A tryptophan near the N-terminus, set among prolines and phenylalanines, marked the largely hydrophobic site studied on isoform 5 of baculoviral IAP repeat-containing protein 5 from jawed vertebrates. The binder was a nanobody, numbered here sequentially along its chain, like the target. All structures were modelled, and every verdict on binding was a prediction from those models, not a measurement.

Target sequence: MGAPTLPPAWQPFLKDHRISTFKNWPFLEGCACTPERMAEAGFIHCPTENEPDLAQCFFCFKELEGWEPDDDPIEEHKKHSSGCAFLSVKKQFEELTLGEFLKLVRETLPPPRSFIR

Starting nanobody: EVQLLESGGGLVQPGGSLRLSCAASGRTSHIRRMGWFRQAPGKGREFVATIILSNGDTYYGDSVKGRFTISRDNSKNTAYLQMNSLRAEDTAVYYCAAGEAAYLFIDDPERYDYWGQGTQVTVSS

Co-folded model of the target and the binder:
């Protein structure tokens, strides 16, 4: 792999990293919500004992469960978290300029706070 | 509301070992990662280790790789940090941290939502 290791902090920006989180995902070839399609929409797999299909957007942290084979992950993401800045990105991470990337990072930060005590 | 309770700190000789524990309680259903940061006097918080609760993936700061091991027991909402081959420079207050983001900016203390009160680890002869 070329830029073979991003710092761990930045790895979820890579689609392949997000795909790798989908272990034991039940919707494979023939479904609309395959691991690749889920990852393209920004999702990582975060299963719990009670919610084996729980998926989190890596960027806005919106969590969805109860997936069905014909669900379109991008449309479900837009429906449930329309304000997520990741949904506006039209390029792969590797194609972003530094300025575009820094703008996305600012969307993940909490508001600035004063430094007292 | 999530509370984190650390235990296991103390005084140890160089080359020794300690095991830290961090038990999470309260509304823990949204926690996706647990880890440790440490702070020596006059320094900022340094990333030590984090574990992803869903699958057990682990991440380590460069200064502790190969010496420290993080693990978890999801049935107890608890993470453990096994610290081996301790050195004087490992002396710090160790803070347990937890976050609802699973992977994003895993080494940035500002991206963790919940913090323990800290436990002192002192490595000295």
């Amino acid at each position: 792999m070329g830029a073979p290791t991003l710092p761990p902090a930045w790895q979820p920006f890579l689609k392949d990293h997000r795909i790798s989180t989908f272990k034991n995902w039940p919707f494979l070839e023939g479904c609309a919500c395959t691991p690749e399609r889920m990852a393209e929409a920004g999702f990582i797999h975060c299963p719990t004992e009670n919610e084996p299909d729980l998926a989190q957007c890596f960027f806005c942290f919106k969590e969805l469960e109860g997936w069905e084979p014909d669900d379109d992950p991008i449309e479900e993401h837009k429906k449930h978290s329309s304000g997520c800045a990741f949904l506006s990105v039209k390029k792969q991470f590797e194609e972003l300029t530094l300025g575009e990337f820094l703008k996305l990072v600012r969307e993940t930060l909490p508001p600035p706070r004063s430094f007292i005590r | 509301e999530v509370q984190l309770l650390e235990s296991g700190g103390g005084l140890v000789q160089p080359g020794g070992s300690l095991r830290l524990s961090c038990a999470a309680s309260g509304r823990t259903s949204h926690i996706r990662r647990m880890g440790w940061f440490r702070q020596a006097p006059g320094k900022g918080r340094e990333f030590v280790a984090t574990i992803i609760l869903s699958n057990g993936d682990t991440y380590y700061g460069d200064s502790v790789k190969g010496r420290f091991t993080i693990s978890r027991d999801n049935s107890k909402n608890t993470a453990y940090l096994q610290m081996n081959s301790l050195r004087a420079e490992d002396t710090a207050v160790y803070y347990c941290a937890a976050g609802e983001a699973a992977y994003l900016f895993i080494d940035d203390p500002e991206r963790y939502d919940y913090w323990g009160q800290g436990t002192q680890v002192t490595v000295s002869s």

The starting design served as the first lead. Its CDR3 loop supplied most of the contacts, reaching that tryptophan, target Trp10, and forming backbone hydrogen bonds to target Gln56.

## Variant 1

Tyr103Phe + Ile106Asn altered two CDR3 residues. The tyrosine had rested against target Pro12, His17, Thr21 and Ile44, and the isoleucine against target Pro8. The variant ranked far worse than the start and yielded no reliable pose. Placing a polar amide beside Pro8 may have been costly, but the two changes could not be separated.

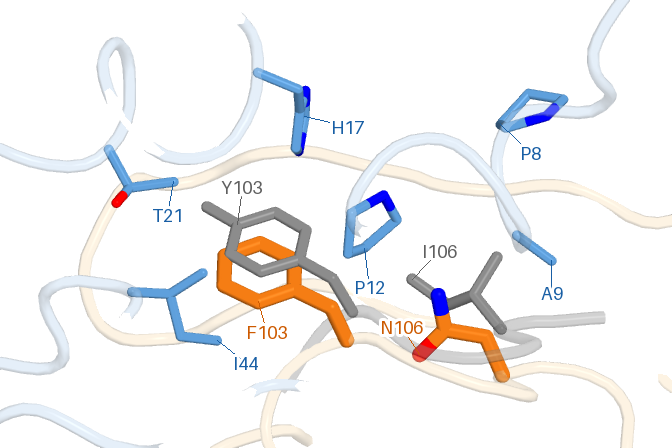
Tyr103Phe + Ile106Asn, with old side chains in gray, new ones in orange, and target residues including Pro8, Pro12 and His17 in blue. These views use one predicted model apiece and draw its polar contacts as dashes; the description keeps to bonds found in a majority of the models.

## Variant 2

In Tyr59Trp + Leu104Pro + Ile106Leu, the replaced CDR2 tyrosine and CDR3 isoleucine had both touched target Pro8, while binder Leu104 had nestled among target Pro12, Phe13, Phe58, Phe61 and Thr108. The combination was predicted to be severely damaging. No dependable complex emerged. Proline may have distorted the loop and underfilled the aromatic pocket, though its effect was not isolated.

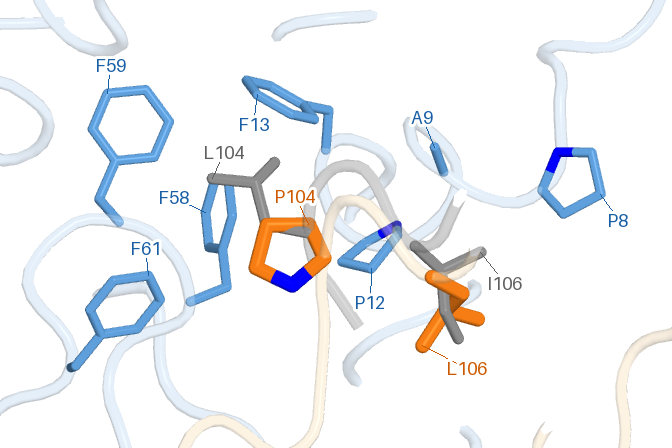
Leu104Pro + Ile106Leu beside target Pro8, Phe13, Phe58 and Phe61.

## Variant 3

Tyr103His + Ile106Leu replaced the ring lying against target His17 and Ile44 and the side chain touching target Pro8. This pair greatly underperformed the start in silico and could not be placed with confidence. The polar imidazole possibly suited its partly hydrophobic surroundings poorly.

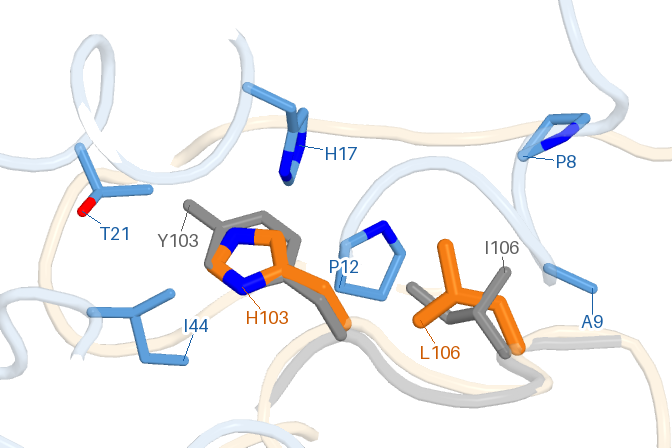
Tyr103His + Ile106Leu, overlaid on the earlier pose, near target Pro8, His17 and Ile44.

## Variant 4

Tyr59Pro + Leu104Ala exchanged the CDR2 ring on target Pro8 and the leucine amid the target's phenylalanines. The result ranked far worse, with no trustworthy binding geometry. Alanine probably left the pocket largely empty, although proline could also have disturbed the nanobody's fold.

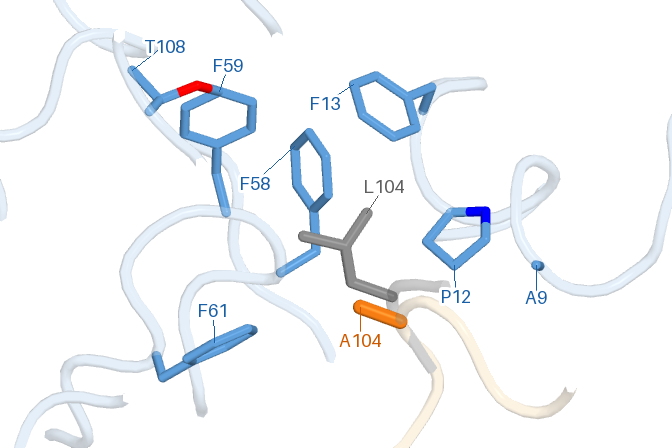
Leu104Ala among target Phe13, Phe58 and Phe61.

## Variant 5

Glu100Lys reversed the charge of a CDR3 residue whose backbone hydrogen-bonded to target Gln56. It was predicted to be harmless, ranking about level with the start, and was not adopted. The bond persisted, and binder Ile106 gained contact with target Ala9. A main-chain interaction would plausibly be indifferent to side-chain charge.

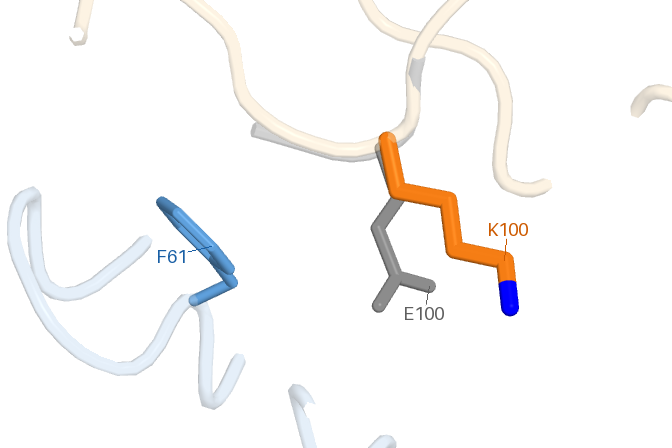
Glu100Lys near target Phe61.

## Variant 6

Ile106Leu alone shifted the branch point of the side chain on target Pro8. The ranking was essentially unchanged, so the start remained the current lead. Leucine only grazed target Ala9, suggesting that isoleucine's particular fit mattered little. This also pointed to the accompanying changes as the likely liabilities in variants 2 and 3.

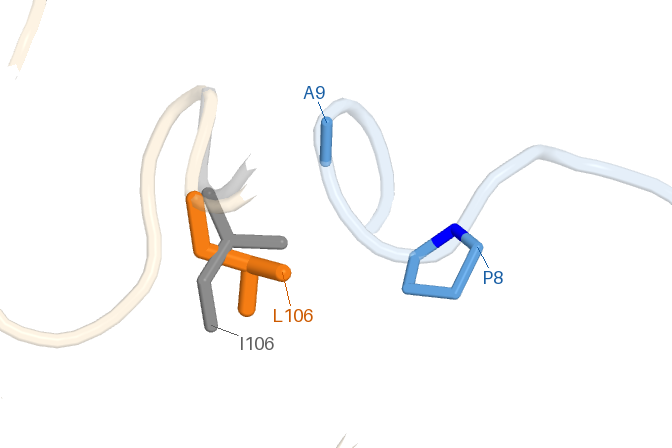
Ile106Leu beside target Pro8 and Ala9.

## Variant 7

Phe105Val replaced a CDR3 residue that contacted target Ala9, Trp10, Phe13 and Val105 and shared a backbone-to-backbone hydrogen bond with Ala9. The change was predicted to be very harmful. The pose shifted, and although the hydrogen bond survived, valine packed against Trp10 alone. It was apparently too small to span this hydrophobic surface.

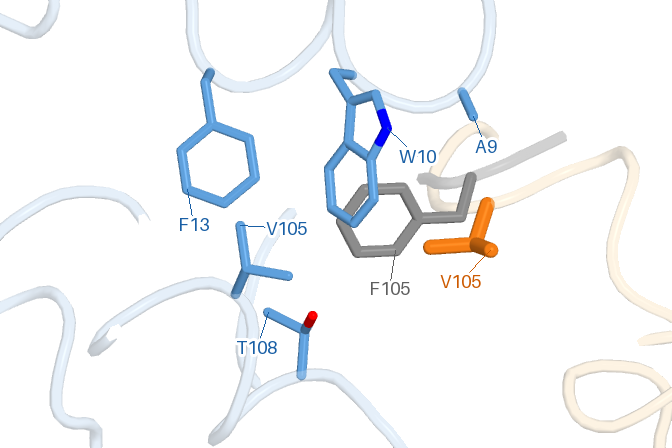
Phe105Val with target Ala9, Trp10, Phe13 and Val105.

## Variant 8

Arg111Leu exchanged a CDR3 arginine that hydrogen-bonded to target Thr108 and lay against it and neighbouring Leu109. The variant outperformed the start in silico and became the current lead. The new leucine settled on target Phe61; binder Phe105 also reached target Leu109, while binder Arg32 lost contact with target Cys46. Nonpolar packing seemingly outweighed the lost hydrogen bond.

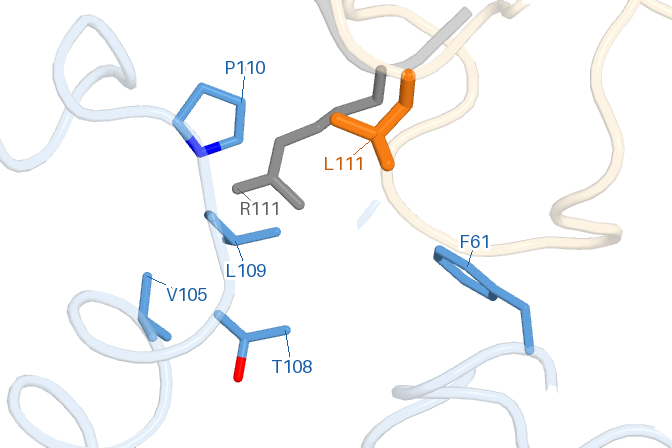
Arg111Leu near target Phe61, Thr108 and Leu109.

## Variant 9

Ser54Ala + Phe105Asp altered the CDR2 serine touching target Cys46 and Pro47, and the phenylalanine now covering target Ala9, Trp10, Phe13 and Leu109. It ranked far below the current lead and lacked a credible pose. Burying a carboxylate on that hydrophobic surface was the likelier cause, though a cost from the alanine could not be excluded.

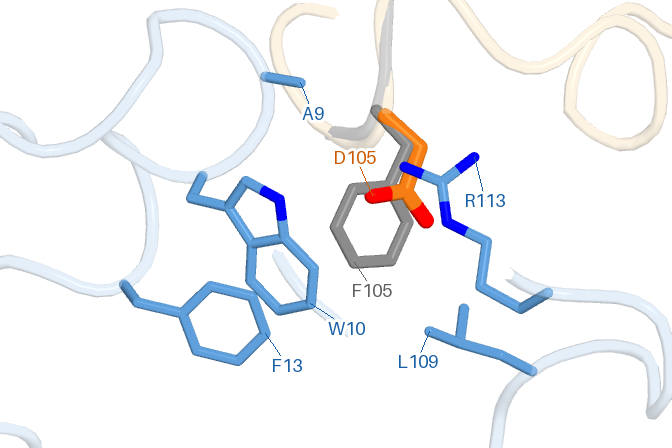
Phe105Asp, superimposed on the earlier pose, with target Trp10, Phe13 and Leu109.

## Variant 10

Tyr103Arg placed a positive charge where tyrosine had met target Pro12, His17, Thr21 and Ile44. This single change was predicted to be highly damaging, and the binding mode became uncertain. A long cation may have been hard to accommodate beside the histidine and its nonpolar neighbours.

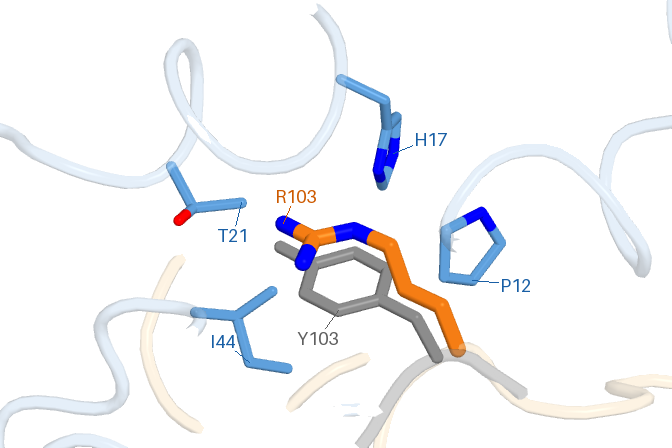
Tyr103Arg, laid onto the earlier pose, among target Pro12, His17, Thr21 and Ile44.

## Variant 11

Tyr103Glu + Glu110Asn replaced the same tyrosine, along with a CDR3 glutamate that only brushed target Pro112. The pair was predicted to be advantageous, and both changes joined Arg111Leu in the current lead. Binder Glu103 still touched target Pro12 and Ile44 and now hydrogen-bonded to target His17. Binder Asn110 skimmed target Arg113, and binder Leu104 gained target Phe59. The new hydrogen bond may have helped, but neither change was tested alone.

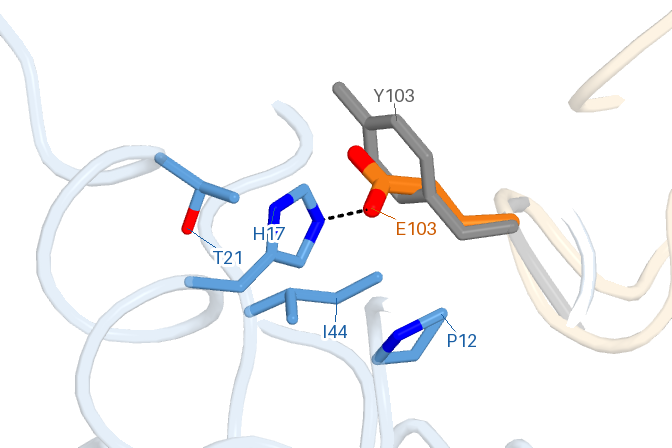
Tyr103Glu with target Pro12, His17, Thr21 and Ile44.

## Variant 12

Arg32Trp substituted the CDR1 arginine that formed a salt bridge with target Glu63. In silico, it underperformed the current lead by a wide margin. No convincing pose was found, probably because the bulky, neutral indole could not replace the charge pair.

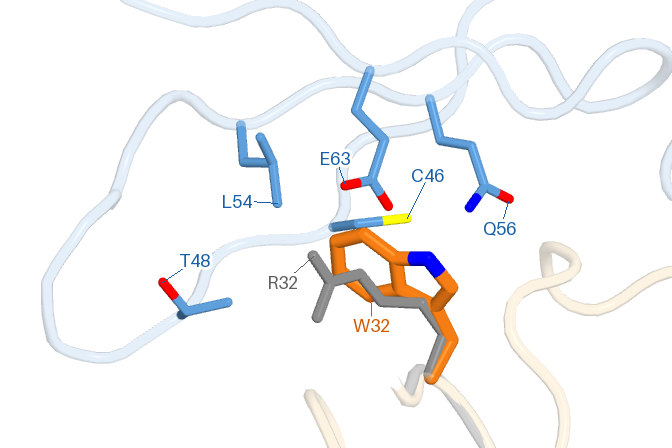
Arg32Trp, overlaid on the earlier pose, near target Cys46, Gln56 and Glu63.

## Variant 13

Glu100Lys + Glu103Leu + Ile106Phe changed, respectively, the backbone partner of target Gln56, the glutamate bonded to target His17, and the isoleucine then resting on target Ala9. The variant ranked better, and all three changes were carried forward. Binder Lys100 kept the backbone bond, Leu103 retained target Pro12 and Ile44 without the histidine bond, and Phe106 covered both target Pro8 and Ala9. Binder Leu104 traded target Phe59 and Phe61 for Pro12, and binder Phe105 lost its packing against Ala9. Since Glu100Lys had earlier been neutral, hydrophobic packing at position 103, 106 or both probably supplied the gain.

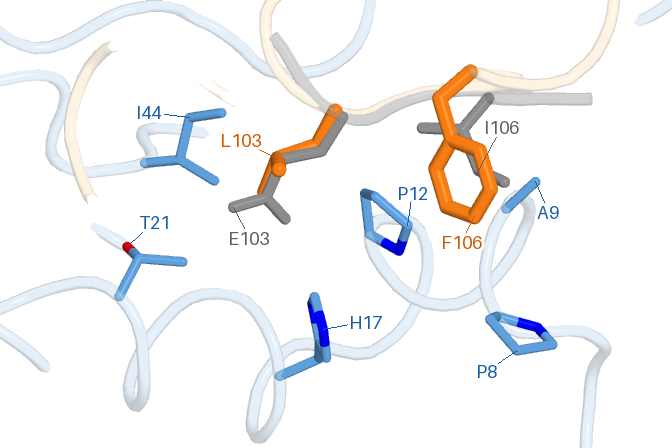
Glu103Leu + Ile106Phe beside target Pro8, Ala9, Pro12 and Ile44.

## Variant 14

Lys100Arg + Leu103Tyr + Phe106Ile revisited those positions, which engaged target Gln56, the Pro12 and Ile44 patch, and the Pro8 and Ala9 patch. It ranked worse and was not retained. Arginine preserved the backbone bond and tyrosine regained target His17 and Thr21, but isoleucine scarcely reached Pro8 and Ala9. Binder Leu104 and Phe105 recovered their packing with target Phe61 and Ala9, respectively. Losing the ring at position 106 may have outweighed these additions, although no change was isolated.

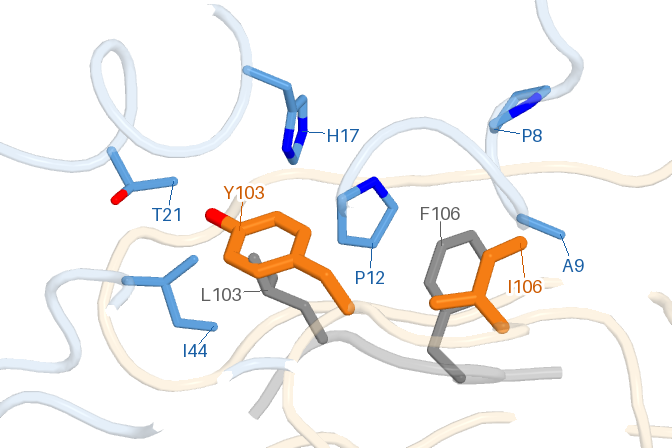
Leu103Tyr + Phe106Ile with target Pro8, Ala9, His17 and Thr21.

## Variant 15

Phe105Trp + Asp107Gly enlarged the ring on target Trp10, Phe13 and Leu109 and removed a CDR3 side chain in marginal contact with target Ala9. The pair was predicted to be strongly harmful, leaving the current lead in place. Tryptophan kept the existing contacts and added packing with target Ala9 and Val105, but glycine made no stable contact, and binder Leu104 lost target Pro12 and Phe58. The larger ring may have displaced that leucine, or glycine may have loosened the loop.

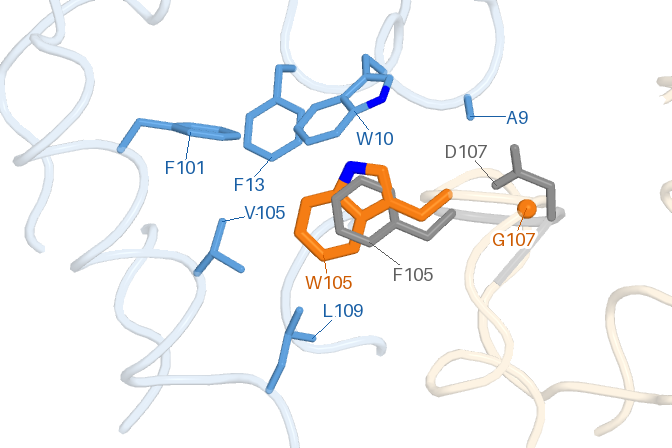
Phe105Trp + Asp107Gly near target Ala9, Trp10, Phe13 and Leu109.

## The final design and the target's preferences

Variant 13 was the best design overall. Carrying Glu100Lys + Tyr103Leu + Ile106Phe + Glu110Asn + Arg111Leu, it ranked far better than the start and had a confidently predicted interface.

Final nanobody: EVQLLESGGGLVQPGGSLRLSCAASGRTSHIRRMGWFRQAPGKGREFVATIILSNGDTYYGDSVKGRFTISRDNSKNTAYLQMNSLRAEDTAVYYCAAGKAALLFFDDPNLYDYWGQGTQVTVSS

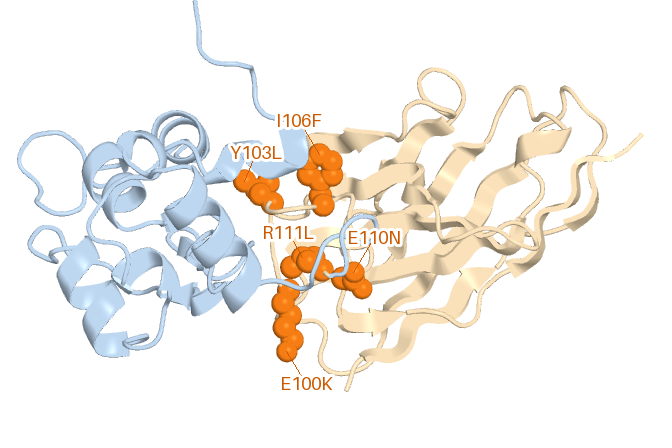
The final complex, with the target in pale blue, the binder in pale orange, and side chains differing from the start as orange spheres.

The predictions favored a hydrophobic CDR3 centred on Leu104, against target Pro12, Phe13, Phe58 and Leu109, and Phe105, against target Trp10, Phe13 and Leu109. Leucine at binder position 111, finally touching target Phe61 and Pro110, was the only improvement traced to a single change. Phenylalanine at 106 and leucine or glutamate at 103 were favored within combinations. Polar contacts framed this core: binder Arg32 paired with target Glu63, the backbone at 100 and 102 bonded to target Gln56, and that at 105 to target Ala9. Position 100 tolerated either charge.

On the binder, the predictions argued against shrinking Phe105, replacing Arg32 with tryptophan, and placing arginine or probably histidine at 103. Combined changes also cast suspicion on proline or alanine at 104, aspartate or tryptophan at 105, asparagine at 106 and glycine at 107. Overall, they favored well-fitted nonpolar side chains, with the salt bridge and backbone hydrogen bonds preserved.